# Mutating a nanobody against dynein light chain 1

The target was cytoplasmic dynein light chain 1 from Dikarya, a small hub protein that binds peptide segments of many partners. The site lay mainly on its β-strands and adjoining loops.

Target sequence: MSDENKSTPIVKASDITDKLKEDILTISKDALDKYQLERDIAGTVKKQLDVKYGNTWHVIVGKNFGSYVTHEKGHFVYFYIGPLAFLVFKTA

Starting nanobody (VHH): QVQLQESGGGLVQAGESLRLSCAASGGTSGIASMGWFRQAPGKEREFVASIFVSTGSTYAMDFVKGRFTISRDNSKNTLYLQMNSLKPEDTAVYYCAADKVYMSGGRVQIAFYWGQGTQVTVSS

Predicted complex (target, then binder):
């Protein structure tokens, strides 16, 4: 289990309901327990959100990245768990 | 545009200490976190430690826990890395880094900024 899994998530920016945010954080923590590769972590989070909340979710996981995205209102969160940044958002 | 300038690198003997500094300037509002990365010759850049601006919480990788301490002076917008009990394996260029979040309507930009790096060399 990597050190990333032991850290409390820290939300940096959001436009999201509390319920959806907490679900995304929980799904993301679980993904860190199961997968080592950033690609696989992002994939399982995206797939679970697509199933539970409908298409189309996008997930980026990494220690350093730039981004420029547009998201559906109420469906955006950017947070860290340990050294890993998670950018999670939905488009129509 | 955020500018990051590291200082404090140099040549030291194994077991000694060194403190790195990183001065941030140029639109520092909206910085979400700051941190240190390092890159040894022939290796990929690796994360060392970070501090979250809103909470002051810190995180450091296991390979430096107990030896390196990250801190930030909010009044000076300066990030520090106190490196104790240095080992030859710590030899690397150390980079200060910061991420900044811009939000406007439904548009989000995440900009990741790097300093120029400061060399740390630990001789046996």
């Amino acid at each position: 289990m990597s050190d990333e899994n032991k850290s409390t998530p820290i939300v940096k920016a959001s436009d999201i309901t509390d319920k959806l945010k907490e679900d995304i954080l929980t799904i993301s923590k679980d993904a860190l327990d199961k997968y080592q590769l950033e690609r696989d972590i992002a994939g399982t989070v995206k797939k679970q959100l697509d199933v539970k909340y409908g298409n189309t979710w996008h997930v980026i996981v990494g220690k350093n990245f730039g981004s420029y995205v547009t998201h559906e209102k109420g469906h955006f969160v950017y947070f860290y768990i340990g050294p890993l940044a998670f950018l999670v958002f939905k488009t129509a | 545009q955020v500018q990051l300038q590291e200082s404090g690198g140099g040549l030291v003997q194994a077991g000694e200490s060194l403190r790195l500094s990183c001065a941030a300037s140029g639109g520092t509002s909206g910085i979400a976190s700051m941190g240190w990365f390092r890159q040894a010759p022939g290796k990929e850049r690796e994360f060392v430690a970070s501090i979250f601006v809103s909470t002051g919480s810190t995180y450091a990788m296991d390979f430096v826990k107990g030896r390196f301490t990250i801190s930030r002076d909010n009044s000076k917008n300066t990030l520090y890395l106190q490196m104790n009990s240095l080992k030859p394996e710590d030899t690397a260029v150390y980079y200060c880094a910061a991420d900044k979040v811009y939000m406007s309507g439904g548009r989000v930009q995440i900009a990741f900024y790097w300093g120029q790096g400061t060399q740390v060399t630990v001789s046996s």

Numbering runs sequentially along each chain, with no antibody scheme. All structures and binding outcomes here were computed, not measured.

Initially, the binder's CDR3 paired backbone to backbone with target Ser67, Val69 and His71. CDR1 and CDR2 met target Lys12, while framework residues touched target Asn64 and Pro83. Every mutation was made in the binder, and each mutant was built from and compared with the incumbent, the best design so far.

## 1. p.Ser33Glu

The predicted effect of p.Ser33Glu was strongly unfavorable for binding. Ser33, in CDR1, had only grazed target Lys12 and Tyr80, and the mutant could not be docked reliably. An acid near lysine seems reasonable, but glutamate may have been too long for the space.

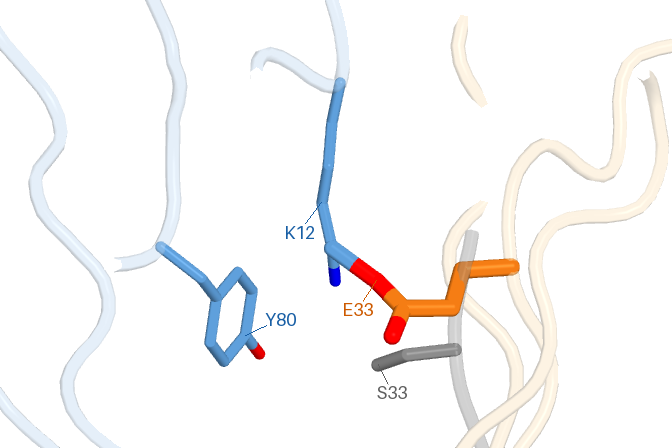
p.Ser33Glu beside target Lys12 and Tyr80, with the old side chain gray, the new one orange and target residues blue. Each close-up shows one of several predicted models, with close polar atoms joined by dashes; the text follows the consensus of the predictions, so the two can differ.

## 2. p.Arg107Glu

Modelling placed p.Arg107Glu above the incumbent, which it replaced. In CDR3, Arg107 had brushed target Tyr68, Val69 and Thr70. Glu107 lay against Tyr68 and hydrogen-bonded to it, plausibly because a carboxylate readily accepts a bond from a phenol. Elsewhere, binder Met61 reached target Pro83, and binder Tyr59 lost its bond to the target's Glu4 backbone.

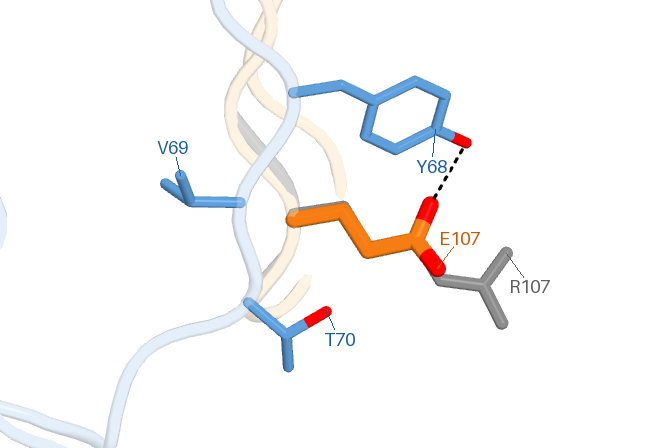
p.Arg107Glu with target Tyr68, Val69 and Thr70.

## 3. p.Ala32Gly + p.Val53Ile + p.Asp99Phe + p.Phe112Tyr

When these mutations were introduced, predicted binding was greatly weakened. No trustworthy complex emerged. Binder Ala32 had contacted target Lys12, Val53 had skimmed it, and Phe112 had rested on target Asn64. Binder Asp99 had hydrogen-bonded to target Tyr78 and Tyr80, which a phenylalanine side chain cannot do. That made it a suspect, although no mutation was isolated.

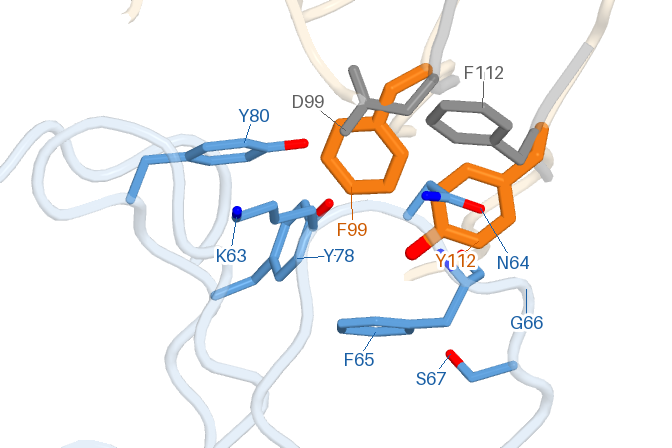
p.Phe112Tyr and p.Asp99Phe overlaid on the earlier pose, with target Asn64, Tyr78, Tyr80 and neighbors.

## 4. p.Val101Trp

Following p.Val101Trp, predicted binding was sharply reduced. Val101, in CDR3, had nestled against target Tyr78, whereas the mutant found no convincing placement. The much larger indole probably did not fit.

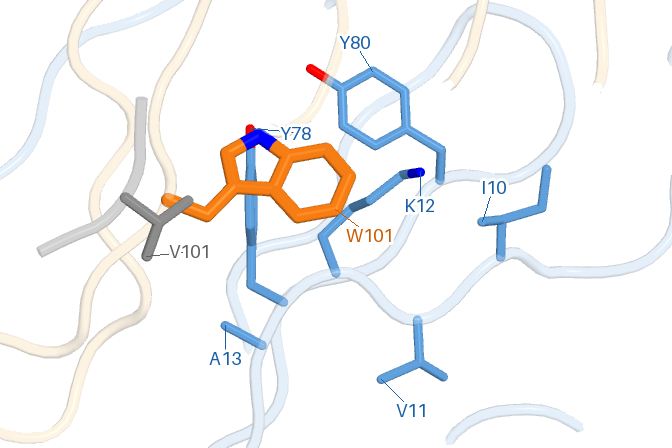
p.Val101Trp overlaid on the earlier pose, with target Ile10 to Ala13, Tyr78 and Tyr80.

## 5. p.Ser57Ile + p.Gly105Leu

This pair was predicted to be neutral for binding, so the incumbent stayed. In CDR2, Ile57 turned serine's glancing contact with target Ile10 into hydrophobic packing. In CDR3, Gly105 had grazed target His71, but Leu105 made no lasting contact. The added greasy surface brought no evident net benefit.

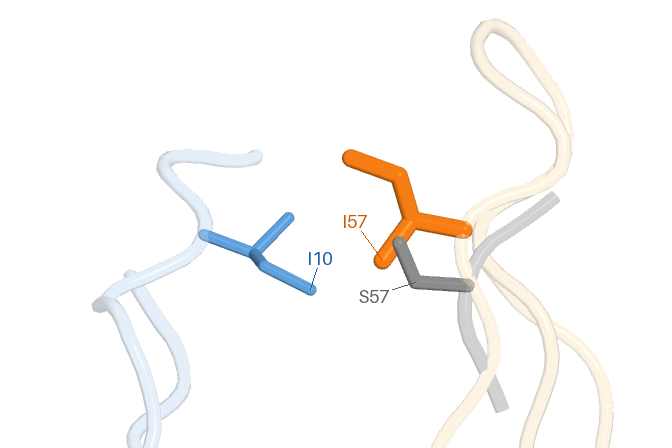
p.Ser57Ile beside target Ile10.

## 6. p.Phe52Trp + p.Gln109Leu

The computed ranking put this mutant below the incumbent. Trp52 in CDR2 touched target Ile10, Lys12 and Tyr80, as phenylalanine had. Leu109 in CDR3 kept glutamine's contact with target Tyr68. With the same partners throughout, the contacts did not explain the decline.

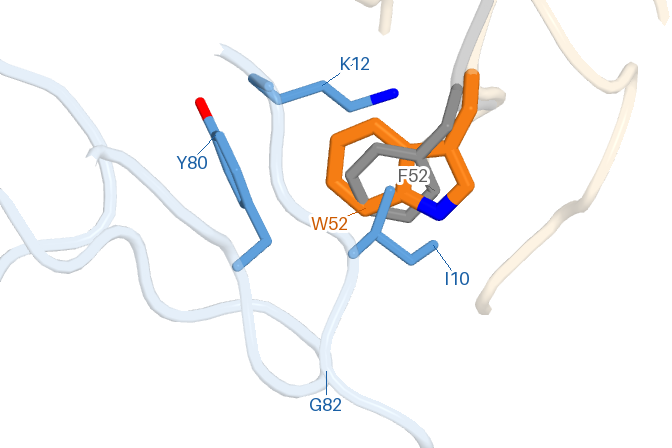
p.Phe52Trp with target Ile10, Lys12, Tyr80 and Gly82.

## 7. p.Glu107Gly + p.Phe112Leu

With both mutations in place, modelled binding was much weaker. The complex could not be placed with confidence. Glycine removed the side chain that had bonded to target Tyr68 and may have loosened CDR3, while leucine replaced the ring beside target Asn64. Either could have contributed.

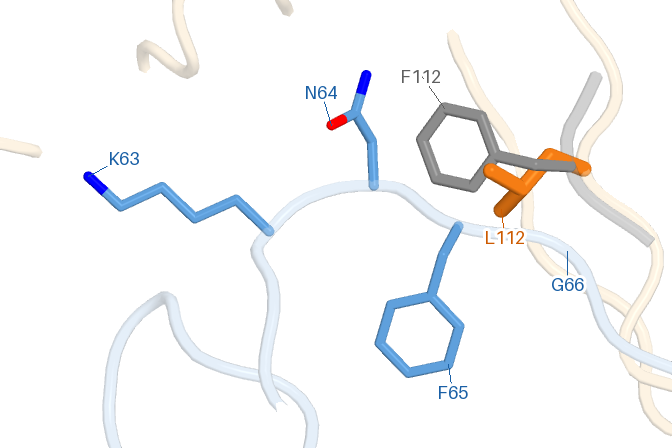
p.Phe112Leu with target Lys63, Asn64, Phe65 and Gly66.

## 8. p.Asp99Tyr

After p.Asp99Tyr, expected binding fell steeply. No reliable binding mode remained. Tyrosine can hydrogen-bond, but its hydroxyl sits at the end of a bulky ring, probably too far out to reproduce aspartate's bonds to target Tyr78 and Tyr80.

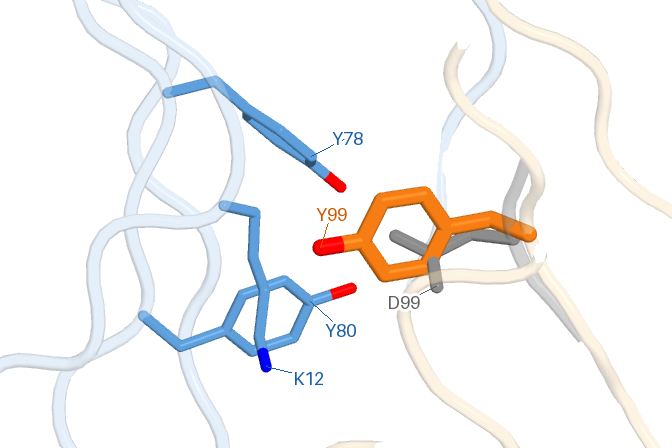
p.Asp99Tyr overlaid on the earlier pose, with target Lys12, Tyr78 and Tyr80.

## 9. p.Asp99Ile

The computed effect of p.Asp99Ile was highly unfavorable for binding. Docking was again uncertain. Isoleucine is smaller than tyrosine but offers nothing to the hydroxyls of target Tyr78 and Tyr80, suggesting that this position needed polarity as well as compactness.

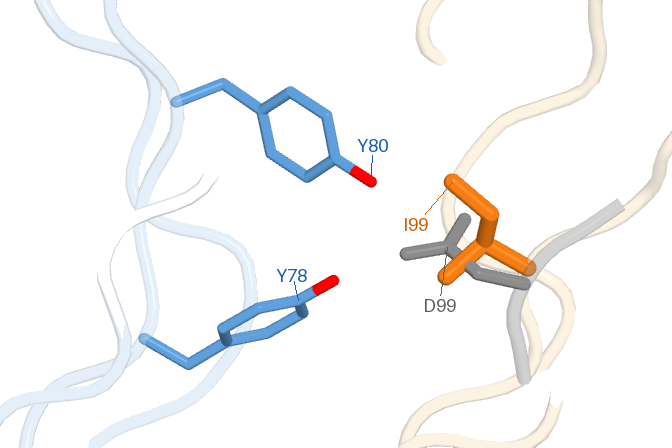
p.Asp99Ile overlaid on the earlier pose, with target Tyr78 and Tyr80.

## 10. p.Ala32Val + p.Phe52Asp

Prediction placed this pair far above the incumbent, and both mutations were carried forward. Asp52 gave up phenylalanine's contact with target Tyr80, kept Ile10 and formed a salt bridge with Lys12. Val32 still leaned on Lys12 but lost alanine's backbone hydrogen bond to it. Binder Ser33 and Asp99 gained packing against target Tyr80 and Tyr78, respectively. Pairing the lysine's charge was an attractive explanation, though valine's share was unknown.

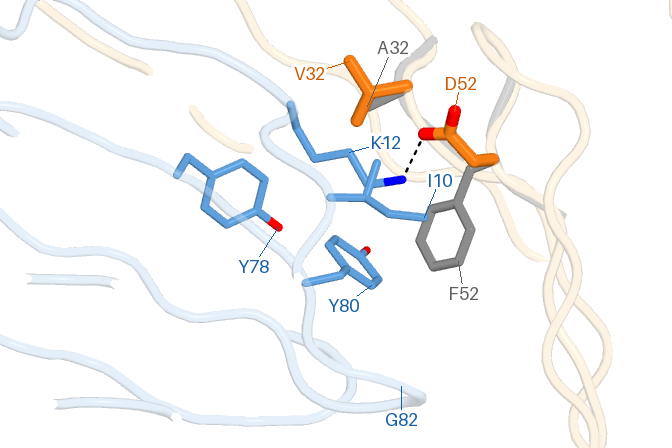
p.Phe52Asp and p.Ala32Val with target Ile10, Lys12, Tyr78, Tyr80 and Gly82.

## 11. p.Phe112Leu

When p.Phe112Leu was introduced alone, predicted binding was weakened. Leu112, in CDR3, still touched target Asn64, and framework Phe37 joined it there. The contacts showed no obvious loss, but a flat ring may have covered this loop better.

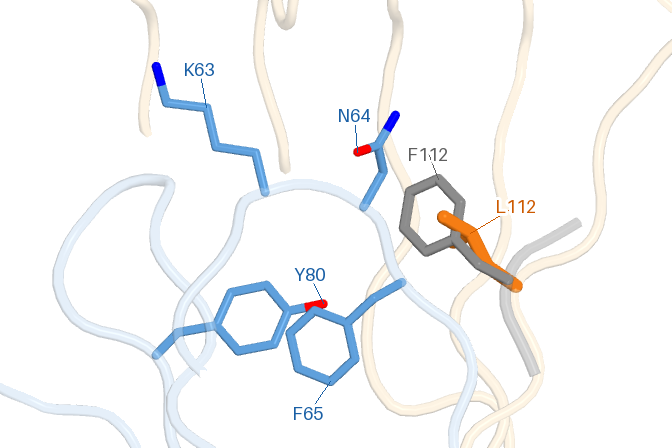
p.Phe112Leu with target Lys63, Asn64, Phe65 and Tyr80.

## 12. p.Met103Arg

Following p.Met103Arg, modelled binding was essentially unaltered, and the mutation was not kept. In CDR3, Arg103 preserved methionine's contact with target Phe76 and added a hydrogen bond to the target's Ser14 backbone. The cost of desolvating and ordering arginine may have offset that bond.

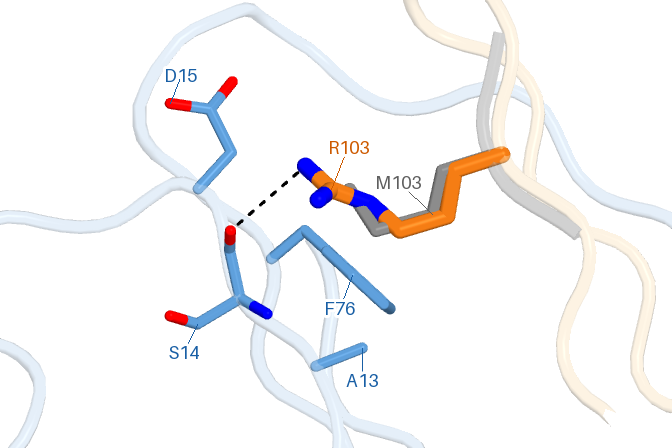
p.Met103Arg with target Ala13, Ser14, Asp15 and Phe76.

## 13. p.Ile110Leu

The expected effect of p.Ile110Leu was neutral for binding, leaving the incumbent in place. Leu110 retained the CDR3 backbone bond to target Ser67 and the packing against Ser67, Tyr78 and Leu87, and also reached Phe65. This largely hydrophobic patch apparently accepted either isomer.

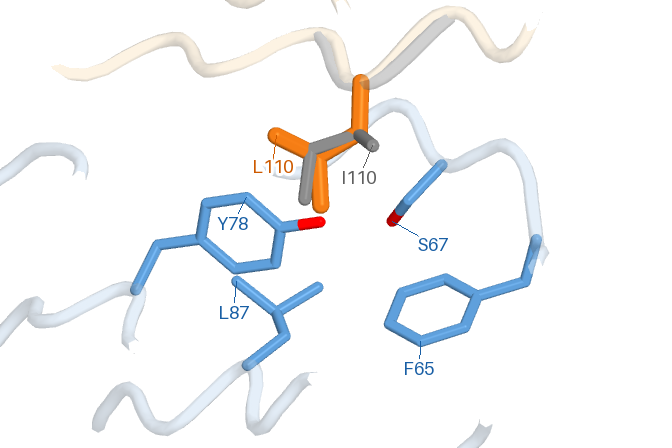
p.Ile110Leu with target Phe65, Ser67, Tyr78 and Leu87.

## 14. p.Asp52His + p.Glu107Tyr

Modelling ranked this mutant far below the incumbent. His52 touched target Ile10 and Lys12 without aspartate's salt bridge. Tyr107 lay against target Tyr68 and Thr70 without glutamate's hydrogen bond. Packing seemed a poor substitute for these polar interactions, although the two losses could not be separated.

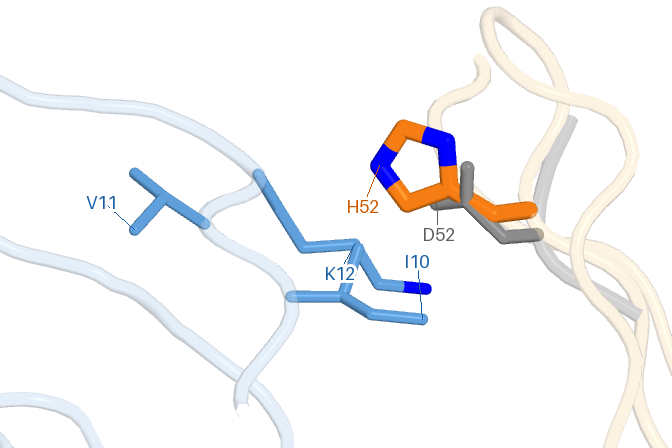
p.Asp52His with target Ile10, Val11 and Lys12.

## 15. p.Ser57Thr + p.Asp99Asn + p.Gln109Thr + p.Ile110Leu

When this set was introduced, computed binding was greatly weakened. Asn99 kept the hydrogen bonds to target Tyr78 and Tyr80 but lost the charge and the Tyr78 packing. Thr109 only skimmed target Ser67 and Tyr68, and Thr57 lost serine's faint contact with Ile10. Leu110 behaved as before.

New contacts from binder Phe37 to target Asn64 and binder Ser54 to target Lys12 did not compensate. Since p.Ile110Leu alone had been neutral, suspicion fell on the other mutations or the combination.

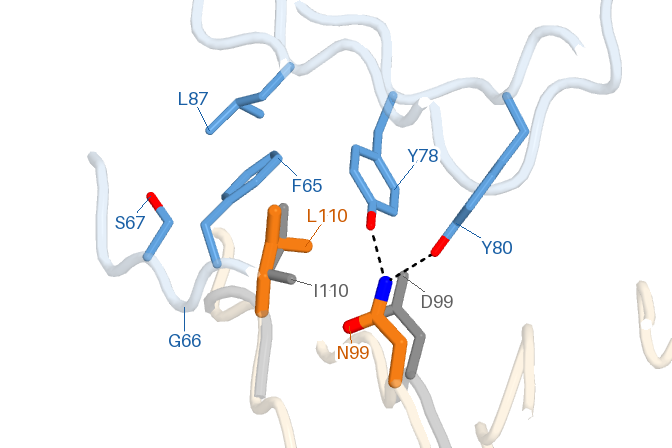
p.Ile110Leu and p.Asp99Asn with target Phe65, Gly66, Ser67, Tyr78, Tyr80 and Leu87.

## 16. p.Ser33Asp + p.Thr55Ser + p.Met103Arg + p.Gly106His

Following these mutations, predicted binding was enhanced, and all were kept. Asp33 held serine's contact with target Tyr80 and added packing and a salt bridge with Lys12, while binder Val32 regained the backbone bond to that lysine. Aspartate's shorter reach may explain the contrast with glutamate, though the surrounding residues had also changed.

His106 kept glycine's backbone bond to target His71 and added packing against His71 and Lys73. Arg103 repeated its earlier contacts, and position 55 in CDR2 made no stable contact either way. As p.Met103Arg alone had been neutral, Asp33 and His106 were the likelier contributors, but neither was isolated.

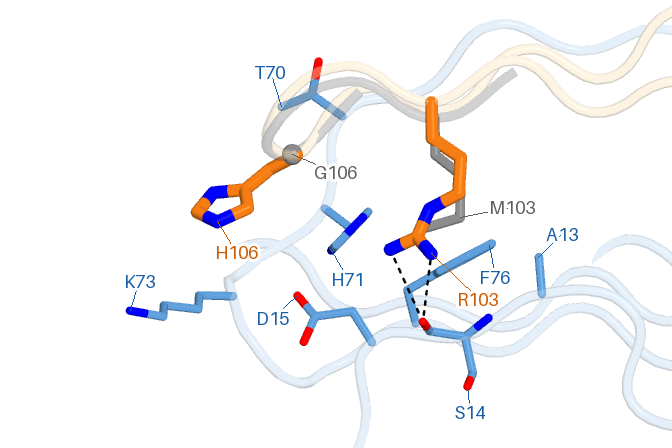
p.Gly106His and p.Met103Arg with target Ala13 to Asp15, Thr70, His71, Lys73 and Phe76.

## What this target wants from a binder

Mutant 16 was the best overall, with a confidently modelled interface and predicted binding far better than at the start. It carried p.Ala32Val + p.Ser33Asp + p.Phe52Asp + p.Thr55Ser + p.Met103Arg + p.Gly106His + p.Arg107Glu.

Final sequence: QVQLQESGGGLVQAGESLRLSCAASGGTSGIVDMGWFRQAPGKEREFVASIDVSSGSTYAMDFVKGRFTISRDNSKNTLYLQMNSLKPEDTAVYYCAADKVYRSGHEVQIAFYWGQGTQVTVSS

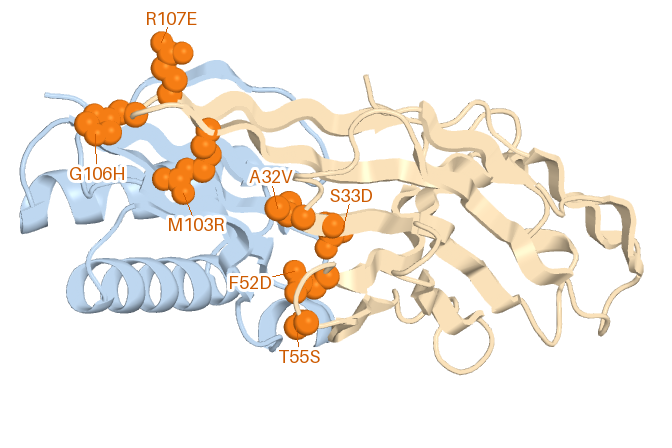
The final complex, with the target pale blue, the binder pale orange and side chains differing from the start as orange spheres.

The predictions favored short acids at binder positions 33 and 52 around target Lys12, Asp99 facing target Tyr78 and Tyr80, and Glu107 bonding to target Tyr68. They retained the backbone pairing of binder residues 106, 108 and 110 with target His71, Val69 and Ser67.

Around that pairing, they favored compact Val101 against target Tyr78 and aromatic Phe112 against target Asn64. Position 110 accepted isoleucine or leucine, and position 103 methionine or arginine.

They disfavored glutamate at 33, bulky or nonpolar residues at 99, tryptophan at 101 and leucine at 112. Designs that traded away the acids at 52, 99 or 107 all fared much worse in the models, and extra contacts alone did not reliably help.